Antibody variants against a Cupin 2 conserved barrel domain protein

A histidine on one strand of the Cupin 2 conserved barrel domain protein stood out at this site, met by a leucine, a lysine and a tyrosine of the starting antibody Fv. All the structures and outcomes here were computed, and none was measured. Residues are numbered sequentially along each chain, not by an antibody scheme.

Target: MFYKGEDEGYRQPLAGISQKTLVYGKESLLTEFRLSRGSHLPQHSHPQEQTGYMVSGRMLLSIGSEEFEAERGDSWCIPGGVEHGALILEDSVAVEIFSPIRTDYIP

Starting Fv: VH: EVQLVQSGAEVKKPGSSVKVSCKASGYTFTGHSIHWVRQAPGQGLEWIGEILIGFNYVKYNQKFKDRATLTVDKSTSTAYMELSSLRSEDTAVYYCARDEGNIGSYYIAVWGQGTLVTVSS VL: DIQMTQSPSSVSASVGDRVTITCKASQSVNDFLAWYQQKPGKSPKLLIYKASTLYSGVPSRFSDSGSGTDFTLTISSLQPEDFATYFCQQLGEPPYTFGGGTKVEIK

Predicted starting complex, target first:
Amino acid sequence: MFYKGEDEGYRQPLAGISQKTLVYGKESLLTEFRLSRGSHLPQHSHPQEQTGYMVSGRMLLSIGSEEFEAERGDSWCIPGGVEHGALILEDSVAVEIFSPIRTDYIP
Amino acid sequence: EVQLVQSGAEVKKPGSSVKVSCKASGYTFTGHSIHWVRQAPGQGLEWIGEILIGFNYVKYNQKFKDRATLTVDKSTSTAYMELSSLRSEDTAVYYCARDEGNIGSYYIAVWGQGTLVTVSS
Amino acid sequence: DIQMTQSPSSVSASVGDRVTITCKASQSVNDFLAWYQQKPGKSPKLLIYKASTLYSGVPSRFSDSGSGTDFTLTISSLQPEDFATYFCQQLGEPPYTFGGGTKVEIK
């Protein structure tokens, strides 16, 4: 399936954190995050493996006990069950893939 | 059991400073942020700021930014709020509270017992 | 700053009464709204977060309706332990402002 990029269909699960599931199949789900400067994602975990790519902006990404500054072009993998969080340093756009599918992200 | 235990009541003179402590236990201290909120006698609640402990980052209410300082001591799992240049209108109960933060929401469920700060000449 | 206007400032009620408390935000806070109960000399106690989610252990007689700017806390059948002051708080953007409070008193 193919989907055109559109500005509609984003939800805001956290203040300053907008999210839209772009596409999903049987095995994986692709989502986009639009992240406002000064917002953060609390430490959390989930069983799904999460891979990500920084389209634009800058954030501090915590994965387990380590911290990384993510900028345009950077990528990460967060294994299932690993605690992670983020602090958004500049207005940012990131894309992330979850496998298996986050059923709570299906629109 | 998650607990936040605050330091005792203080009586201060105008122009001085106060530093309130908040000892956390029962959870991984760096995994959650701490909010500071105050309540003047007979009045509502006022948000002072939030410290994201794992990131060493503070969000301040602009009203307090010049006078409030939020810090932590990770080795003792203790958060601190310091308020300088005290005025009589700073007389209030000061609370620390843990952001529970989860996949879908921010929310504040665990509160310290409060610390009364009285500013009088 | 987002101003939260809470009404009424007080209400006298009897056990078994239905009590409603309104909270109006000066601009949209989406569903980033929490309700608290506070008894004299005690810390606030979370009742509801994200506008409609009942916090664990809170009785089902507490509910919220609304989104955006207008929110209503309802106590469907007032109990003796419900005589307290109630506050709303927006968590949409800092500073995370509170309503002025509503004191629920025994008639």
């Amino acid at each position: 399936m193919f989907y055109k990029g559109e500005d509609e269909g984003y939800r805001q699960p956290l203040a300053g954190i907008s999210q839209k599931t772009l596409v999903y199949g049987k095995e994986s789900l692709l989502t986009e995050f639009r992240l406002s400067r000064g917002s953060h994602l609390p430490q959390h975990s989930h069983p799904q493996e999460q891979t990500g790519y920084m389209v634009s902006g800058r954030m501090l990404l915590s994965i387990g006990s380590e911290e990384f500054e993510a900028e345009r072009g950077d990528s990460w993998c967060i294994p299932g069950g690993v605690e992670h969080g983020a602090l958004i340093l500049e207005d940012s756009v990131a894309v992330e893939i979850f496998s298996p599918i986050r059923t709570d992200y299906i629109p | 059991e998650v607990q936040l235990v605050q330091s005792g009541a203080e009586v201060k003179k105008p122009g001085s400073s106060v530093k309130v402590s908040c000892k956390a236990s029962g959870y991984t201290f760096t995994g959650h942020s701490i909010h500071w909120v105050r309540q003047a006698p007979g009045q509502g609640l006022e948000w002072i700021g939030e410290i994201l402990i794992g990131f060493n980052y503070v969000k301040y209410n602009q009203k307090f930014k010049d006078r409030a300082t939020l810090t932590v001591d990770k080795s003792t799992s203790t958060a601190y709020m310091e308020l300088s240049s005290l005025r009589s209108e700073d007389t209030a109960v000061y609370y620390c509270a843990r952001d529970e933060g989860n996949i879908g929401s921010y929310y504040i469920a665990v509160w310290g017992q409060g610390t009364l700060v009285t500013v009088s000449s | 700053d987002i101003q939260m206007t809470q009404s009424p400032s007080s209400v006298s009620a009897s056990v078994g009464d239905r009590v409603t408390i309104t909270c109006k935000a000066s601009q949209s806070v989406n569903d980033f709204l929490a309700w608290y109960q506070q008894k004299p000399g005690k810390s606030p106690k979370l009742l509801i977060y994200k506008a409609s989610t009942l916090y664990s252990g809170v009785p089902s007689r507490f509910s919220d309706s609304g989104s955006g700017t207008d929110f209503t806390l309802t106590i469907s059948s007032l109990q003796p332990e419900d005589f307290a002051t109630y506050f709303c708080q927006q968590l949409g953007e800092p500073p995370y402002t509170f309503g002025g409070g509503t004191k629920v008193e025994i008639k």

That histidine was target His40. VH Leu52 and Tyr106 lay against it, Tyr106 hydrogen-bonded to its backbone, and VH Lys59 bonded to both His40 and the backbone of target Gly38. VH Phe55 and Tyr57 covered a strand surface around target Leu87, while VL faced the target loop from Gln12 to Ala15.

1. The first change, VH L52S, replaced the CDR-H2 leucine that rested on target His40. Computed binding went down sharply, and the complex could not be modelled reliably. Serine was probably too small and polar to cover the histidine ring as leucine had.

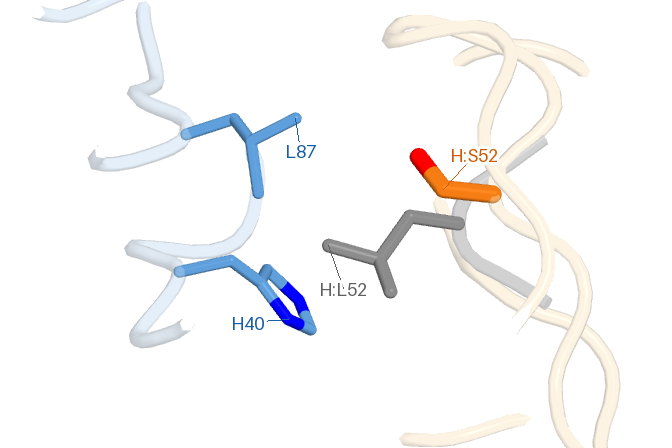
VH L52S beside target His40 and Leu87, with the old side chain gray, the new one orange and target residues blue. Throughout, dashed lines are the polar contacts of just the one model drawn; some don't hold up in repeat predictions, and the text doesn't count them.

2. VL F32I altered the CDR-L1 phenylalanine lying along target Gln12, Pro13, Leu14 and Ala15. It was predicted to impair binding severely, and no dependable pose emerged. Isoleucine is also hydrophobic, so this loop seemed to need the breadth of a flat ring.

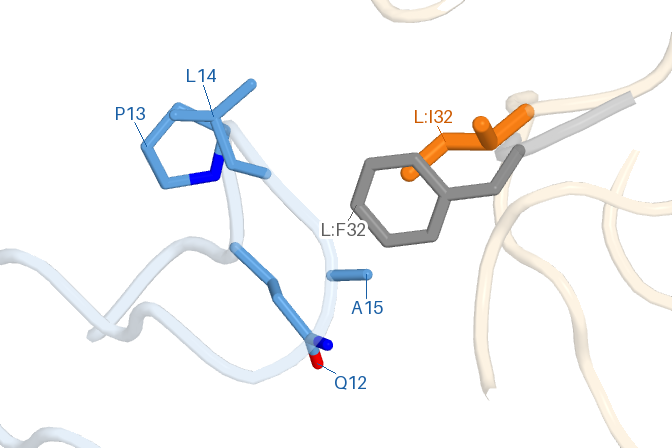
VL F32I with target Gln12, Pro13, Leu14 and Ala15.

3. In CDR-L2, VL K50H exchanged the lysine that hydrogen-bonded to the backbone of target Pro13. This was expected to hurt, and the antibody's placement became uncertain. Histidine, shorter and mostly neutral, may have been unable to reach the same carbonyl.

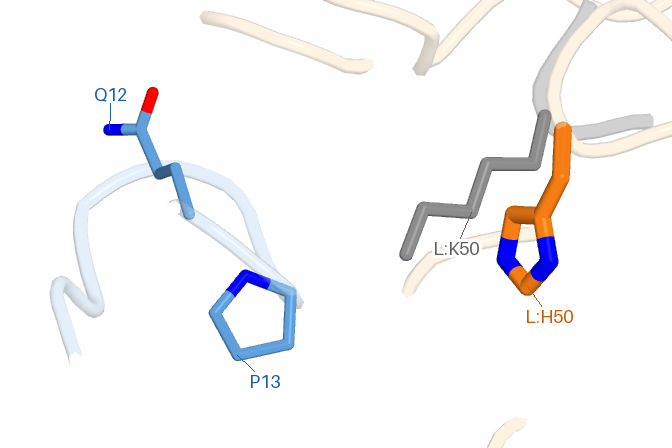
VL K50H laid onto the earlier design's pose, with target Gln12 and Pro13.

4. VH G54E added a side chain where a CDR-H2 glycine had only grazed target Glu67. Computed binding fell a long way, leaving no trustworthy pose to inspect. Repulsion between the new carboxylate and Glu67 was a plausible cause.

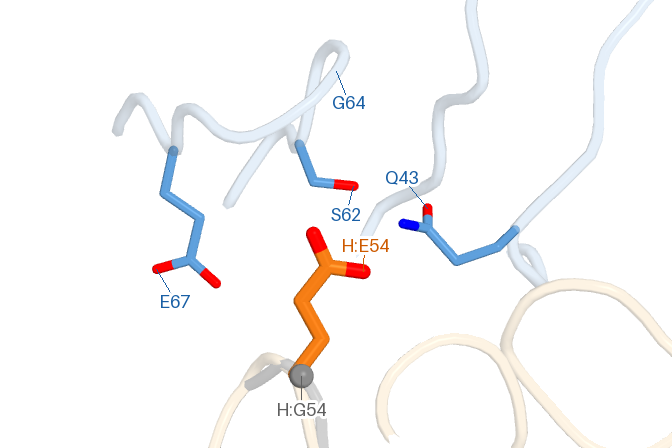
VH G54E laid onto the earlier design's pose, with target Gln43, Ser62, Gly64 and Glu67.

5. VL G92V replaced a CDR-L3 glycine in marginal contact with target Ala15. The change was predicted to impair binding, and the model gave no clear arrangement of the partners. A branched side chain may have crowded this spot or disturbed a backbone shape that glycine allowed.

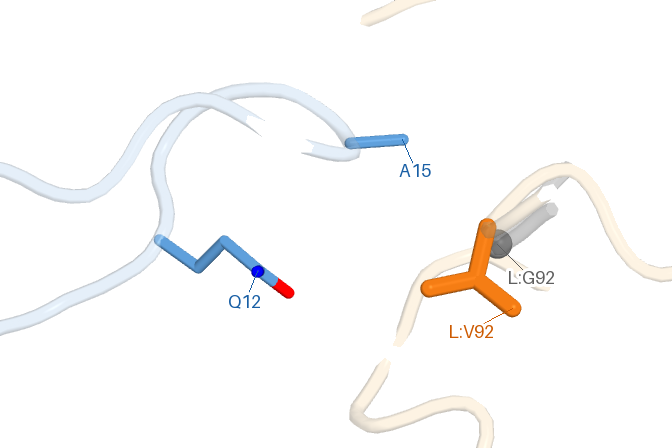
VL G92V near target Gln12 and Ala15.

6. VH L52D put an acid in place of the leucine against target His40. It was expected to hurt badly, again without a reliable pose. Together with the serine result, this suggested that His40 was better matched here by nonpolar bulk than by a short polar group. The starting design remained the running best.

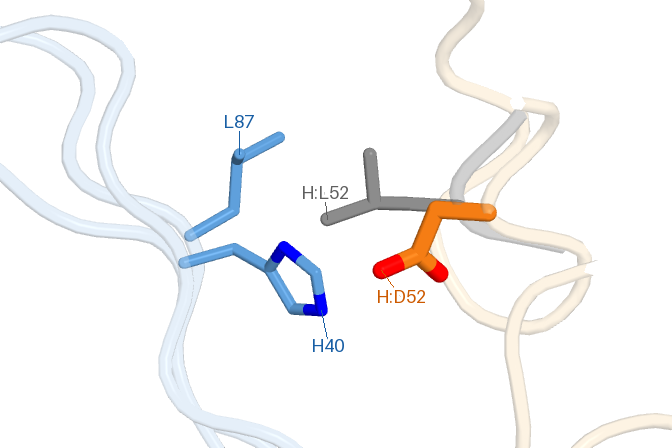
VH L52D beside target His40 and Leu87.

7. VH G54N/I103D changed both the glycine near target Glu67 and the CDR-H3 isoleucine lying on target His44. Computed binding went up greatly, and the pair entered the running best. VH Asn54 lay against target Gln43 and hydrogen-bonded to it, while VH Asp103 kept the His44 contact and formed a salt bridge with target Arg102. Either polar pairing could have contributed, and the round did not separate them.

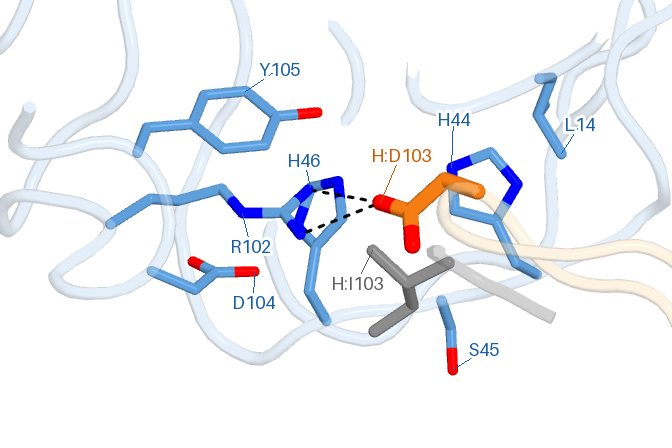
VH I103D among target residues including His44, His46, Arg102 and Tyr105.

8. VH G104E replaced the next CDR-H3 residue, a glycine that brushed target Pro13 and Leu14. It was predicted to improve binding and was carried forward. The new glutamate sat close to target Asp104, a like charge that would ordinarily be unfavorable, so the contacts in this model did not explain the gain.

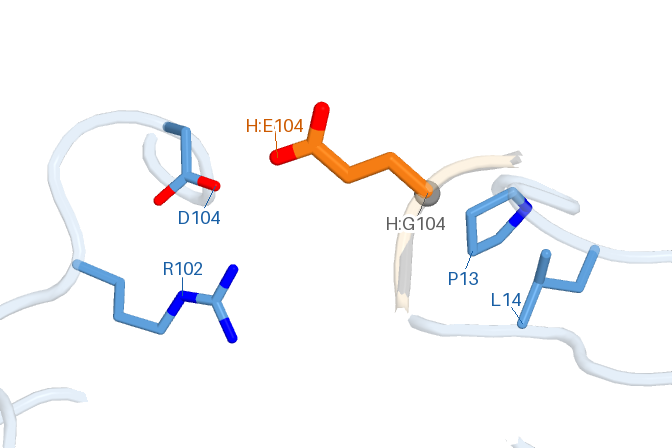
VH G104E with target Pro13, Leu14, Arg102 and Asp104.

9. VH G31N changed a CDR-H1 glycine that scarcely reached target Gln43. Computed binding stayed about level, and the running best kept its glycine. The asparagine did settle against Gln43, but that contact apparently added little.

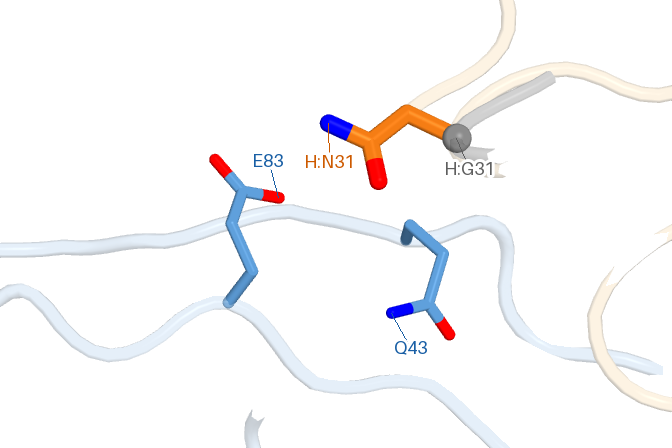
VH G31N near target Gln43 and Glu83.

10. VH D103F substituted an aromatic ring for the aspartate that touched target His44 and paired with Arg102. Predicted binding hardly moved, so aspartate was retained. The phenylalanine contacted target Pro13, Ile17, Gln19, Phe33, Leu41, His44 and Tyr105. However, the salt bridge was gone, and VH Tyr106 lost its contacts with target Leu14 and Ala15 and its bond to the His40 backbone. The new packing may have roughly offset what was given up.

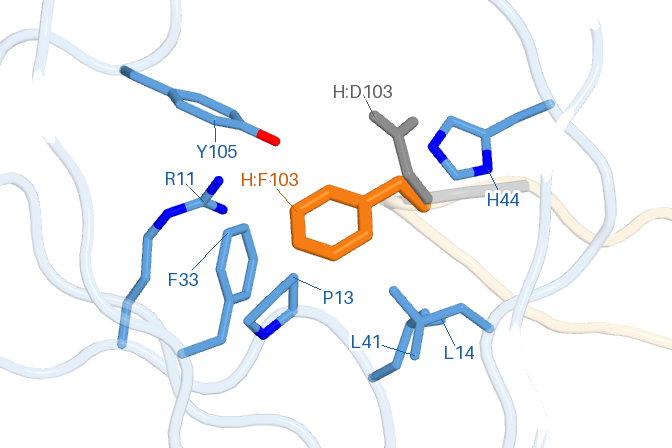
VH D103F among target residues including Pro13, Phe33, Leu41, His44 and Tyr105.

11. VH G31S/F55M altered the glycine near target Gln43 and the CDR-H2 phenylalanine covering target Leu60, Ser62, Glu67, Gly85, Ala86 and Leu87. The pair was expected to hurt and was not kept. VH Ser31 hydrogen-bonded to target Glu83, and VH Met55 reached the old patch except for Glu67. A flexible methionine may have fitted less snugly than the ring, though neither change was tested alone.

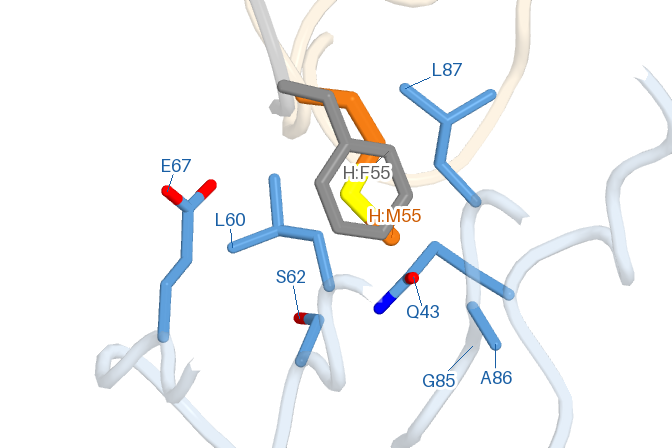
VH F55M with target residues including Leu60, Ser62, Glu67 and Leu87.

12. VH F55S changed only that phenylalanine, which spanned the patch around target Leu60 and Leu87. Computed binding dropped steeply. Serine made just glancing contact with target Leu60, Glu67 and Leu87, which pointed to lost hydrophobic burial as the cause.

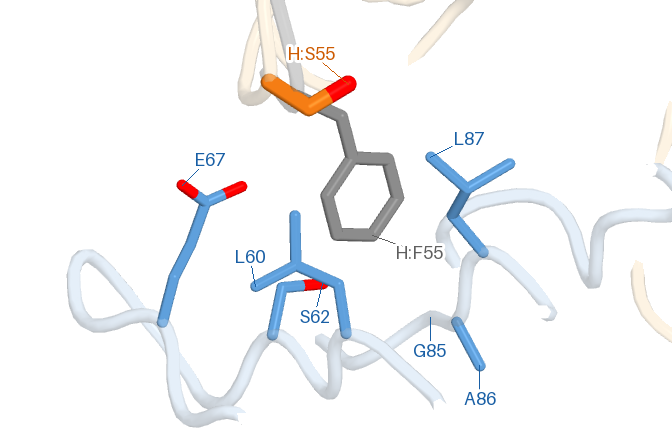
VH F55S with target Leu60, Ser62, Glu67, Gly85, Ala86 and Leu87.

13. VH D99S replaced an aspartate near the base of CDR-H3 that had no persistent contact with the target. It was expected to help, and it joined the running best. Serine made no lasting contact either, and VH Tyr106 lost its packing against target Leu14 and Ala15 and its bond to the His40 backbone. The contacts did not account for the gain; an effect on loop shape or overall charge was possible.

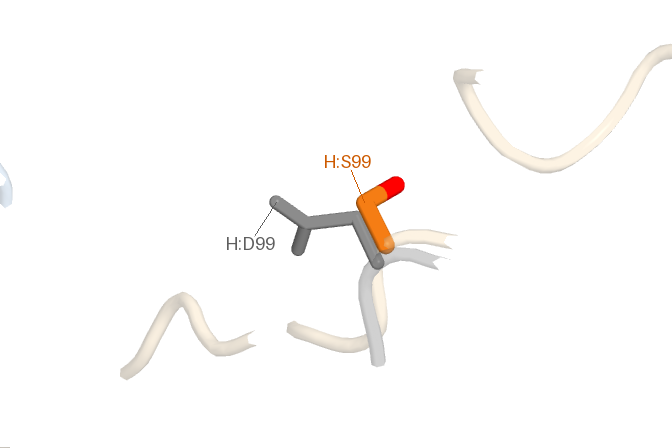
VH D99S, with no target residue close enough to be drawn.

14. VH N54H exchanged the asparagine that by then hydrogen-bonded to target Gln43 and Ser62. Computed binding was essentially unchanged, and asparagine stayed. Histidine lay against the same residues, so packing could apparently stand in for those bonds. Both side chains lacked the negative charge of the glutamate tried earlier.

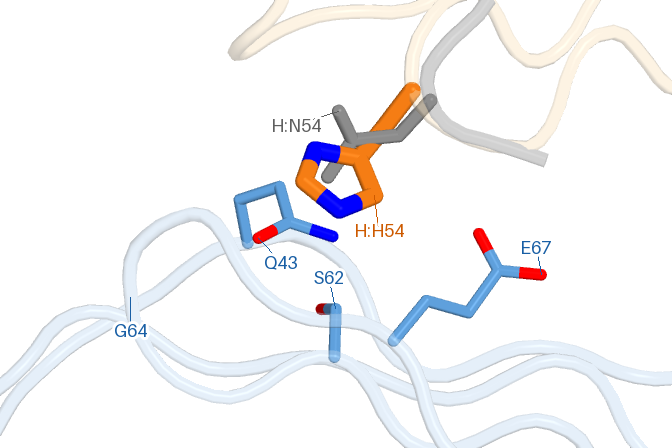
VH N54H with target Gln43, Ser62, Gly64 and Glu67.

15. VL N30T changed a CDR-L1 asparagine that had hydrogen-bonded to target Gln12 at the start but only skimmed it in the running best. It was predicted to make little difference and was not adopted. Threonine touched Gln12 just as lightly, consistent with a peripheral position.

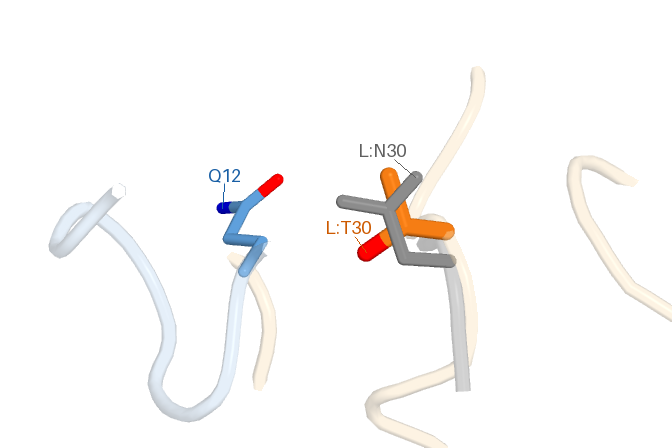
VL N30T beside target Gln12.

16. VH G31T placed a branched side chain at the glycine on the fringe of target Gln43. It was expected neither to help nor to hurt, and the running best stood. Threonine rested on Gln43 as asparagine had, again suggesting that extra contact here was worth little.

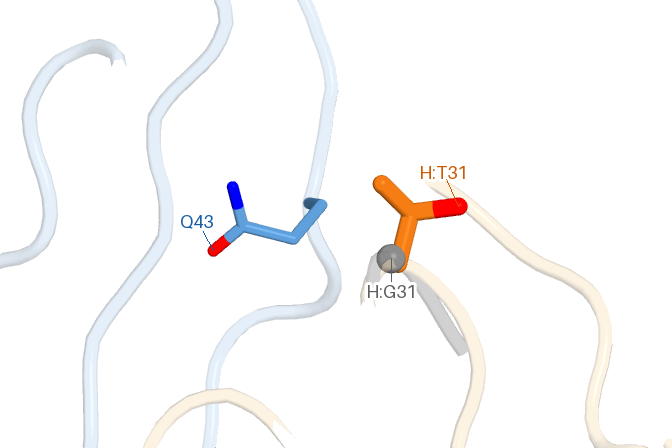
VH G31T beside target Gln43.

The best design overall came from round 13 and carried VH G54N/D99S/I103D/G104E, with VL unchanged. Its computed binding was far above that of the start, and its interface was modelled with confidence.

Final Fv: VH: EVQLVQSGAEVKKPGSSVKVSCKASGYTFTGHSIHWVRQAPGQGLEWIGEILINFNYVKYNQKFKDRATLTVDKSTSTAYMELSSLRSEDTAVYYCARSEGNDESYYIAVWGQGTLVTVSS VL: DIQMTQSPSSVSASVGDRVTITCKASQSVNDFLAWYQQKPGKSPKLLIYKASTLYSGVPSRFSDSGSGTDFTLTISSLQPEDFATYFCQQLGEPPYTFGGGTKVEIK

In this model, VH Asn102 joined Asp103 against target His44. VH Glu104 was still near target Asp104 but also formed a salt bridge with target Arg11, a possible reason for its predicted benefit.

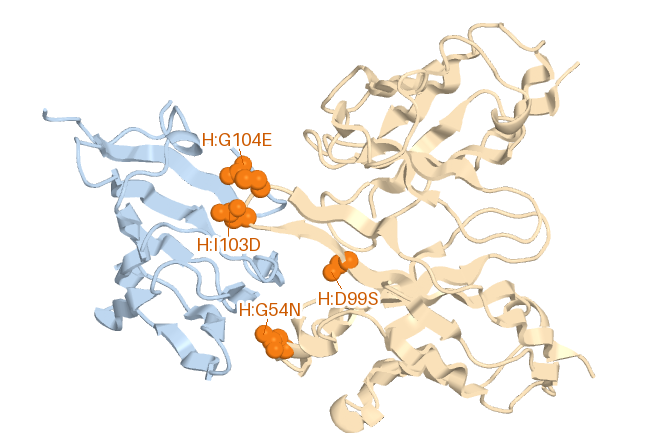
The whole final complex, with the target pale blue, the binder pale orange and side chains that differ from the start as orange spheres.

Against this target, the predictions favored bulky nonpolar side chains at the main packing sites: leucine at VH 52 against target His40, an aromatic ring at VH 55 over target Leu60 and Leu87, and another at VL 32 along the target loop from Gln12 to Ala15. They also preferred the long lysine at VL 50 for the target Pro13 backbone, and glycine at VL 92. VH Tyr57, Lys59 and Tyr106 remained in the interface but were never varied.

Around these, the predictions favored asparagine or histidine at VH 54, glutamate at VH 104, and serine over aspartate at VH 99. VH 103 accepted either an acid paired with target Arg102 or a broadly packed ring, while the single changes at VH 31 and VL 30 mattered little. The choices most clearly to avoid, by computed binding, were short polar residues at VH 52, serine at VH 55, loss of the ring at VL 32, and glutamate at VH 54 beside target Glu67.